# Shaping a minibinder for a streptococcal DUF1033 protein

The starting design is a 68-residue helical minibinder that lays its third helix against the target, a DUF1033 family protein from Streptococcus. All structures and effects on binding here are computed, not measured.

Target: MYQVINLCGDFEPWWFLDDWKEDITELQEFSTFEEAEQHFLKQWQDLQKGFPYFESRSDYLAAFWDNKELRWCEECTEDLQQYHSILLLKDYQLISEDRYNDKLSISNAEPRQPSSCRLSL

Starting design: SEEEEREKIIEEIKEVIRKEPVVTEELIQSLANILRRQPSFSREDAERGMEMLAKIGKIRKKKAEEQQ

Co-folded model of the target and the binder:
């Protein structure tokens, strides 16, 4: 089964922290990749029209955001950027590399500065 | 090789983020695994991941204290 998932949360979708499913706002399942991809691409295009910034990757993971949509994080003592994301998964795992689509690897966001913790590598 | 360079960067990240008292070893290992699986790897992605872990560490520490 393929899943097309919408998220809304404090971080981009590609981190897959152990509690990431708590951010799911919508989930649709499909028996074929082609049906899932068609739904994903429609959602992707709608999100692109609804948000000024995005980062999209060839593995069918994408994050969309508006700089003004923030959540106050008391624990962090700062505002956290909210991300609206779309994922295409196979049995809740990343799809196979042979299905990657380089045409999805596009972004209109500049590299973000680290917030209050500037660590150089 | 590209894979060797990626592993070196991941080890640098582990050493830097281990100095953050709110970040657990479990979270550090999770970040390393995530960075290994990404289709492209950049230092910006690594720095973003470290920032995320510091924030997640604070949130989770606060929740654990409230449940005691």
């Amino acid at each position: 089964m393929y899943q097309v998932i919408n998220l809304c949360g404090d971080f981009e979708p590609w981190w897959f922290l152990d509690d990431w499913k708590e951010d799911i706002t919508e989930l649709q399942e499909f028996s074929t990749f082609e049906e899932a991809e068609q739904h994903f691409l429609k959602q992707w295009q709608d999100l692109q029209k609804g948000f000024p910034y995005f980062e999209s990757r060839s593995d069918y993971l994408a994050a969309f955001w508006d700089n003004k949509e923030l959540r106050w994080c008391e624990e962090c003592t700062e505002d956290l950027q909210q991300y609206h994301s779309i994922l295409l998964l196979k049995d809740y795992q990343l799809i196979s590399e042979d299905r990657y689509n380089d045409k999805l690897s596009i972004s209109n966001a500049e590299p973000r500065q680290p917030s209050s913790c500037r660590l150089s590598l | 090789s590209e894979e060797e360079e990626r592993e070196k960067i991941i080890e640098e990240i582990k050493e830097v983020i281990r100095k953050e008292p709110v970040v657990t070893e479990e979270l550090i290992q999770s970040l390393a695994n995530i960075l290994r699986r990404q289709p492209s790897f950049s230092r910006e992605d690594a720095e973003r991941g470290m920032e995320m872990l510091a924030k997640i560490g604070k949130i989770r520490k606060k929740k654990a204290e409230e449940q005691q």

Binder L31, I34, M52 and I56 cover a hydrophobic patch formed by target F11, W15 and L17, while binder M50 meets target L119 and L121 at the chain's tail. Salt bridges include binder R48 to target E12 and binder D45 to target R57.

Each step is compared with the baseline, the best design so far. Residues belong to the binder unless marked as the target's.

## Step 1: M52→V and K55→I

M52 rests on target F11, W15 and L17. K55 meets target F11, C76 and L80 and forms a salt bridge with target E78. What do branched hydrophobic replacements do?

Result: Predicted affinity increases, and both changes enter the baseline. V52 keeps the same partners, while I55 lies against target F11, L80 and C117. This largely nonpolar surface may suit isoleucine enough to outweigh the lost salt bridge, though either change could be responsible.

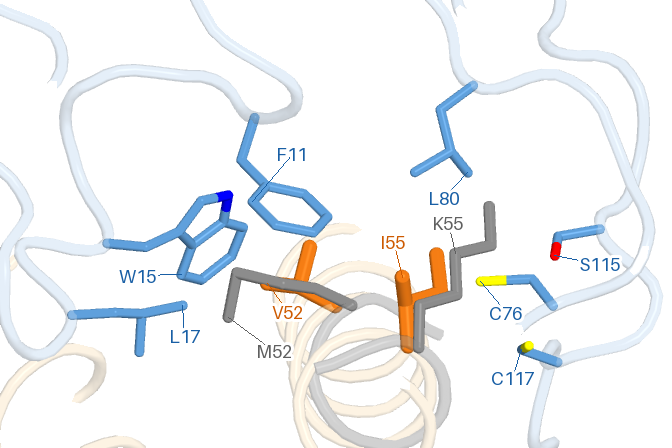
K55→I and M52→V near target F11, W15, L17 and L80, with old side chains gray, new ones orange and target residues blue. Throughout, dashed lines are the polar contacts of just the one model drawn; some don't hold up in repeat predictions, and the text doesn't count them.

## Step 2: L35→F and R43→P

L35 grazes target W15, and R43 leans on target L121. How do phenylalanine and proline fare?

Result: Predicted affinity decreases, so the baseline stands. F35 settles against target W15, but P43 has no lasting target contact. Proline may also disturb helix 3.

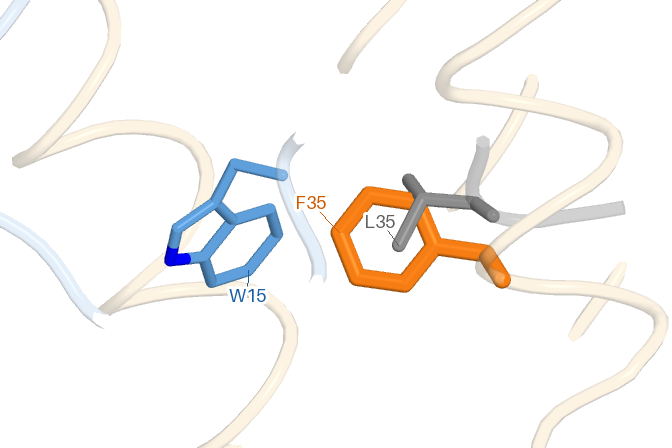
L35→F beside target W15.

## Step 3: R48→Y

R48 pairs with target E12 and lies against target W15 and the like-charged R112. Can tyrosine take its place?

Result: Predicted affinity decreases sharply, and the change is dropped. The variant cannot be placed reliably on the target. Losing the salt bridge is a plausible cause.

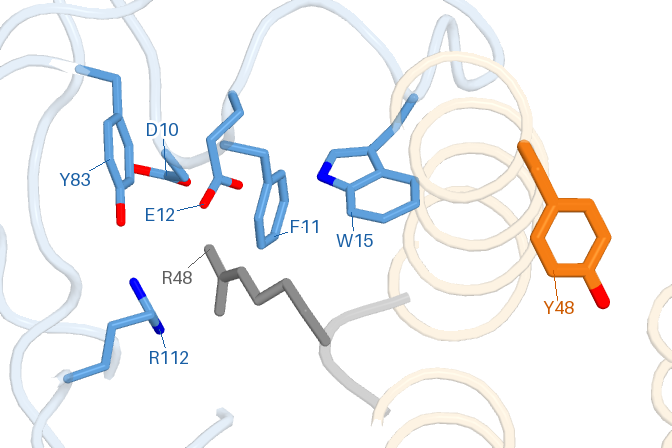
R48→Y overlaid on the baseline pose, near target E12, W15 and R112.

## Step 4: A54→L

A54 only brushes target C117 and L119. What happens with a larger side chain?

Result: Leucine increases predicted affinity and joins the baseline. Both L54 and V16 now sit against target L119. Leucine probably fills space that alanine leaves open, burying more hydrophobic surface.

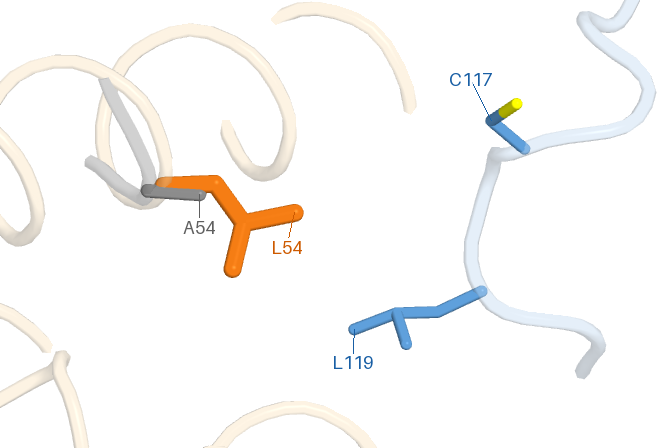
A54→L beside target C117 and L119.

## Step 5: R43→E and M50→A

In this baseline R43 just reaches target L121, while M50 covers target L119 and L121. What follows from reversing one's charge and shortening the other?

Result: The pair decreases predicted affinity and is set aside. E43 finds no stable partner on the target, and A50 merely skims target L119. Reduced cover of the tail may contribute.

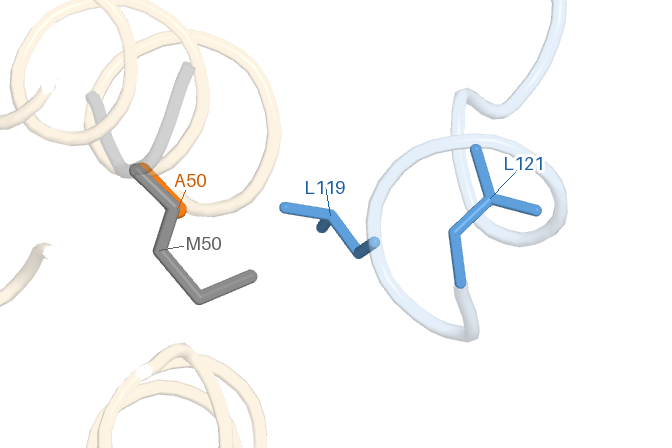
M50→A beside target L119 and L121.

## Step 6: I13→V and I56→V

I13 contacts target L121, and I56 contacts target F11 and L17. Does trimming a carbon from each matter?

Result: Predicted affinity increases, and both valines are carried forward. Each keeps its partners. Elsewhere, I34 gains target F16 and Q38 loses its hydrogen bond to target R57. The helices may settle differently, but the contacts offer no clear explanation.

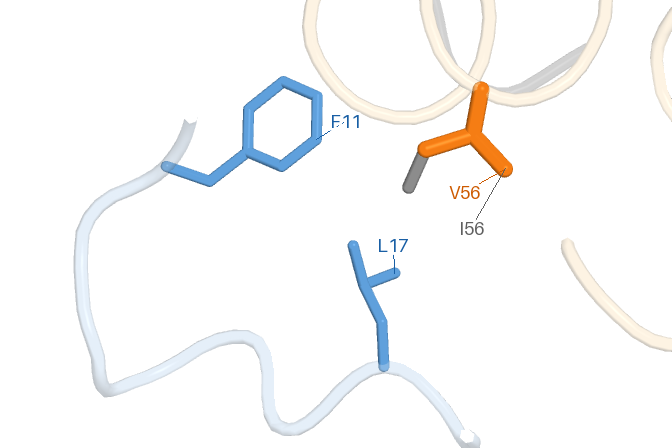
I56→V beside target F11 and L17.

## Step 7: K58→I and I59→D

K58 lies along target C76 and C117, and I59 along target C73 and E75. What if the first becomes hydrophobic and the second acidic?

Result: There is a large decrease in predicted affinity, and neither change stays. The binder shifts, with I58 meeting target E75 while V13 and V16 leave the tail. D59 also sits near target E75, suggesting charge repulsion.

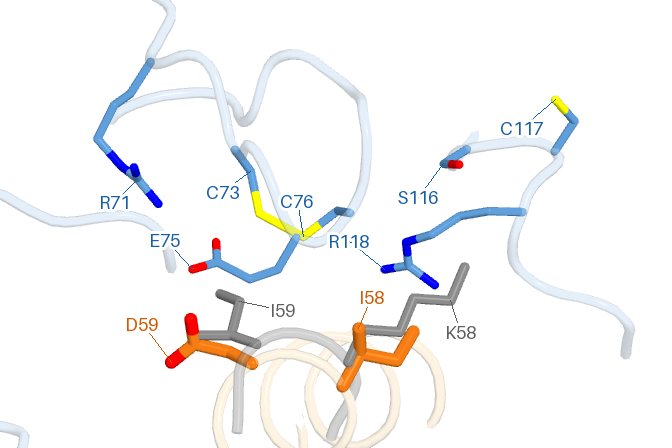
K58→I and I59→D near target C73, E75, C76 and C117.

## Step 8: V52→M and I59→R

V52 touches target F11, W15 and L17, and I59 touches target C73 and E75. How does restoring methionine alongside a new arginine turn out?

Result: Predicted affinity decreases steeply, leaving the baseline in place. M52 loses target L17. R59 forms salt bridges with target D10 and E75 but approaches target R71, whose positive charge may offset them.

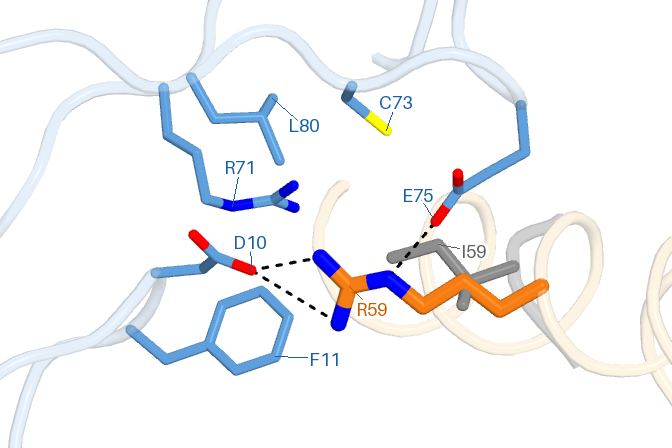
I59→R among target D10, R71, C73 and E75.

## Step 9: E47→K and V52→M

E47 rests against target S120 and L121, hydrogen-bonding to the latter's backbone. V52 sits on the target's hydrophobic patch. What do lysine and methionine bring?

Result: Together they decrease predicted affinity and are not kept. M52 retains the patch contacts, but K47 only grazes target L119 and L121. The lost hydrogen bond may matter, since a lysine side chain cannot accept one.

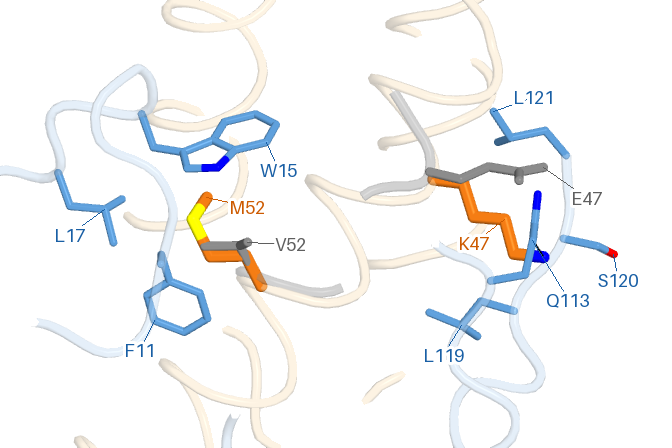
V52→M and E47→K with target F11, W15, L17, S120 and L121.

## Step 10: K58→A and R60→A

K58 contacts target C76 and C117, while R60 makes a salt bridge with target D18. What if both become alanine?

Result: Predicted affinity decreases greatly, and the baseline holds. No dependable binding pose emerges. One or both long, basic side chains may help position helix 3 on this acidic target.

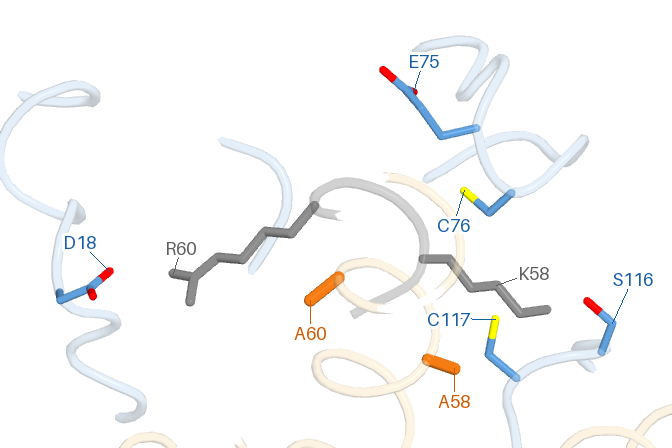
K58→A and R60→A overlaid on the baseline pose, near target D18, C76 and C117.

## Step 11: R43→W and V52→L

R43 meets target L121, and V52 meets target F11, W15 and L17. How does the interface respond to more hydrophobic bulk?

Result: A large decrease in predicted affinity rules the pair out. W43 makes no consistent target contact. L52 keeps valine's partners, but L31 loses target W15, and V13 and E20 lose the tail. Either larger residue could be disturbing the fit.

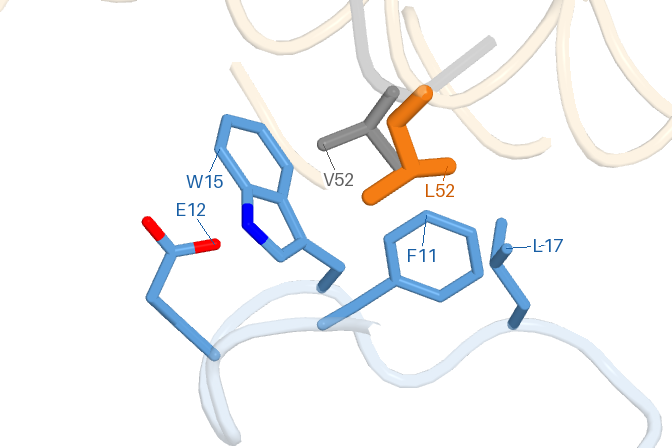
V52→L beside target F11, W15 and L17.

## Step 12: R48→V and K62→R

R48 bridges to target E12 and touches target W15 and R112, while K62 rests on target E75. Can valine and arginine serve instead?

Result: Predicted affinity decreases sharply, and both changes are discarded. The variant's placement is uncertain. The resemblance to step 3 points to the loss of R48, although K62→R is not tested alone.

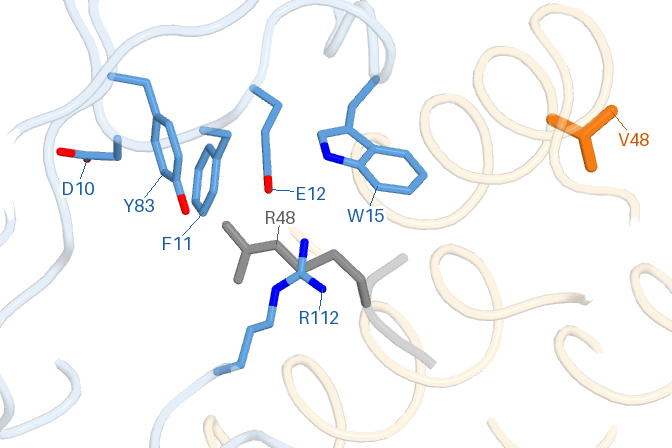
R48→V overlaid on the baseline pose, near target E12, W15 and R112.

## Step 13: I9→L

I9, in helix 1, lightly touches target L121. Does moving its branch point make a difference?

Result: Predicted affinity is about the same, so I9 stays. L9 makes fuller contact with target L121, apparently adding little where other residues already provide cover.

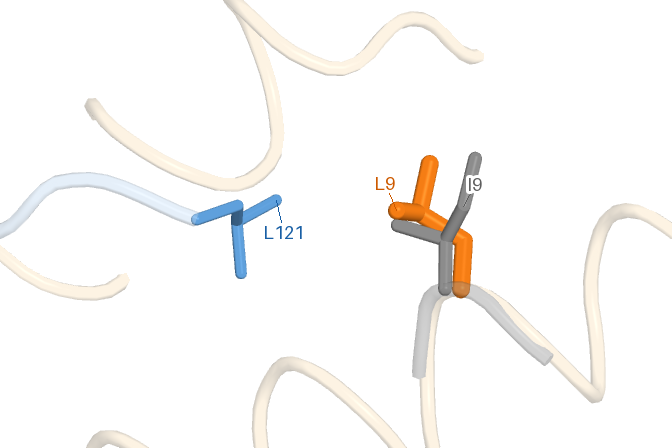
I9→L beside target L121.

## Step 14: E44→N

E44, in helix 3, has no persistent contact with the target. What does removing its charge do?

Result: The change leaves predicted affinity essentially level and is not adopted. N44 only brushes target R118, consistent with a peripheral position.

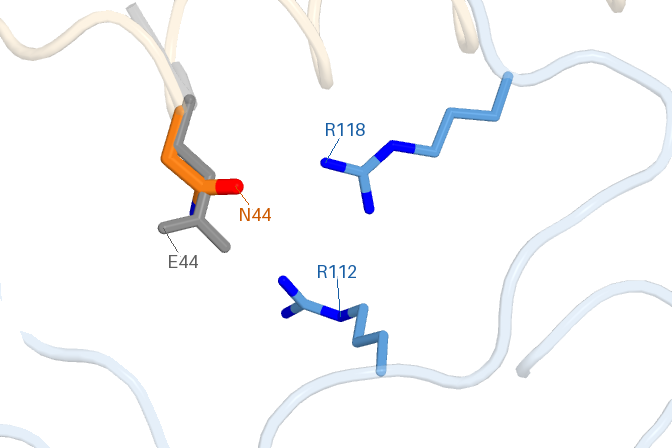
E44→N near target R112 and R118.

## Step 15: E47→K and I59→R

E47 holds target S120 and L121, and I59 lies against target C73 and E75. How do positive charges at both positions behave?

Result: Predicted affinity decreases strongly, and the baseline is retained. K47 lacks the backbone hydrogen bond. R59 pairs with target D10 and touches target F11 and E75, again close to target R71. Both pairs containing R59 fare worse than the pair in step 9, suggesting that arginine is the costlier change.

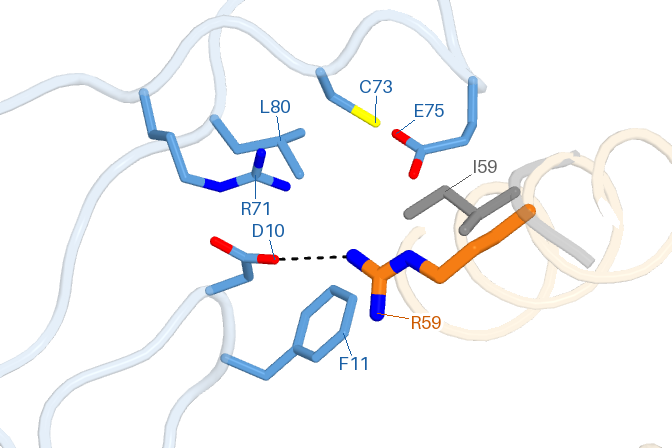
I59→R among target D10, F11, R71 and E75.

## Step 16: L35→M and I55→M

L35 skims target W15, and I55 sits against target F11, L80 and C117. What do flexible methionines do here?

Result: Predicted affinity holds roughly steady, and neither is carried forward. M35 has no regular target contact, while M55 keeps isoleucine's partners and adds target C76. Position 55 seems to accept either hydrophobic shape.

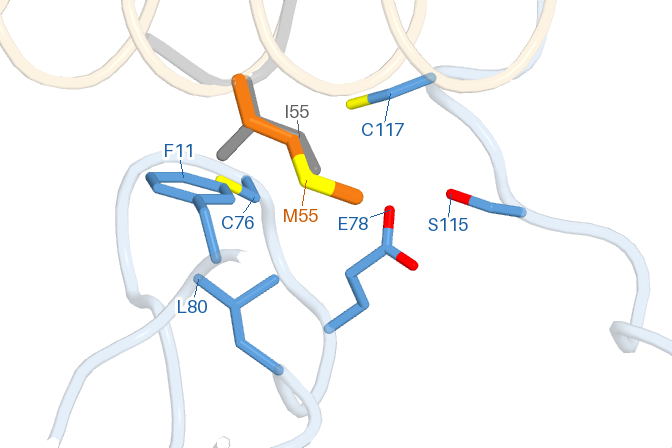
I55→M among target F11, C76, L80 and C117.

## Step 17: P39→R and A46→F

P39, in a loop, rests on target D59 and Y100, and A46 just reaches target L121. What comes of enlarging both?

Result: Predicted affinity decreases by a wide margin, so the pair is dropped. R39 keeps target Y100, hydrogen-bonds to target S58 and forms a salt bridge with target D102. F46 presses on target L121 as V13 and R43 lose it. Crowding at the tail or a looser loop may outweigh the new contacts.

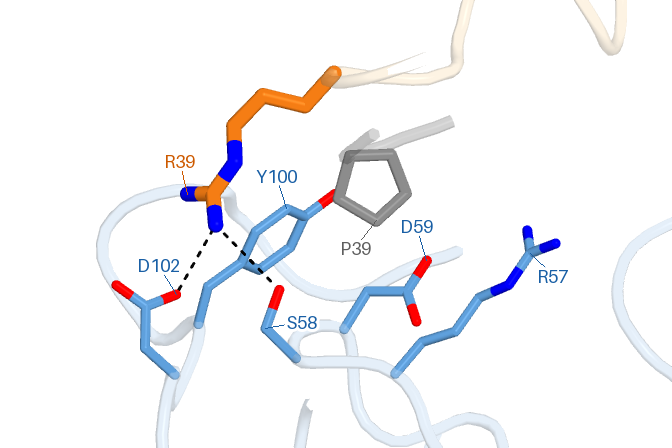
P39→R near target S58, D59, Y100 and D102.

## The final design

The best design is the baseline from step 6, carrying I13→V, M52→V, A54→L, K55→I and I56→V. Its predicted affinity is far above the starting design's, and its interface is modelled with confidence.

Final design: SEEEEREKIIEEVKEVIRKEPVVTEELIQSLANILRRQPSFSREDAERGMEVLLIVGKIRKKKAEEQQ

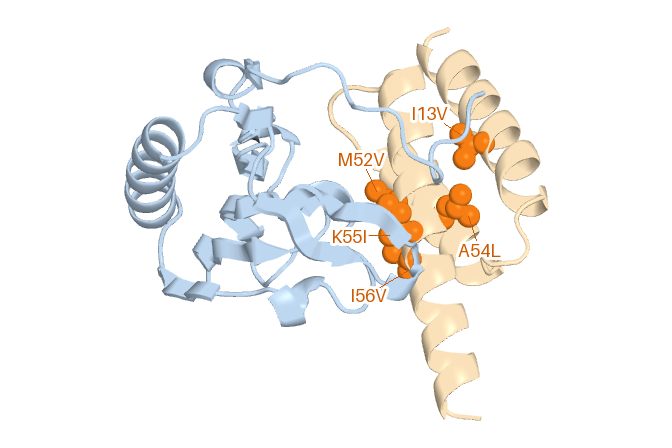
The final complex, with the target pale blue, the binder pale orange and side chains that differ from the start as orange spheres.

## What this target wants

The predictions favor a hydrophobic face on helix 3: compact valines at 52 and 56 over the patch around target F11, isoleucine or methionine at 55, and leucine at 54 against target L119. Only leucine's benefit is shown by a single change. L31 and I34 cover target W15, while V13, V16 and M50 enclose the tail.

Around that face, the predictions most clearly favor arginine at 48, opposite target E12. Paired changes also support glutamate at 47 for the tail's backbone, uncharged isoleucine at 59, and keeping R43, K58 and R60.

They disfavor either charge at 59, longer side chains at 52, alanine at 50, and added bulk at 39 and 46, although each is tested only alongside another change. Extra contacts alone do not ensure higher predicted affinity, especially when existing ones are lost in exchange.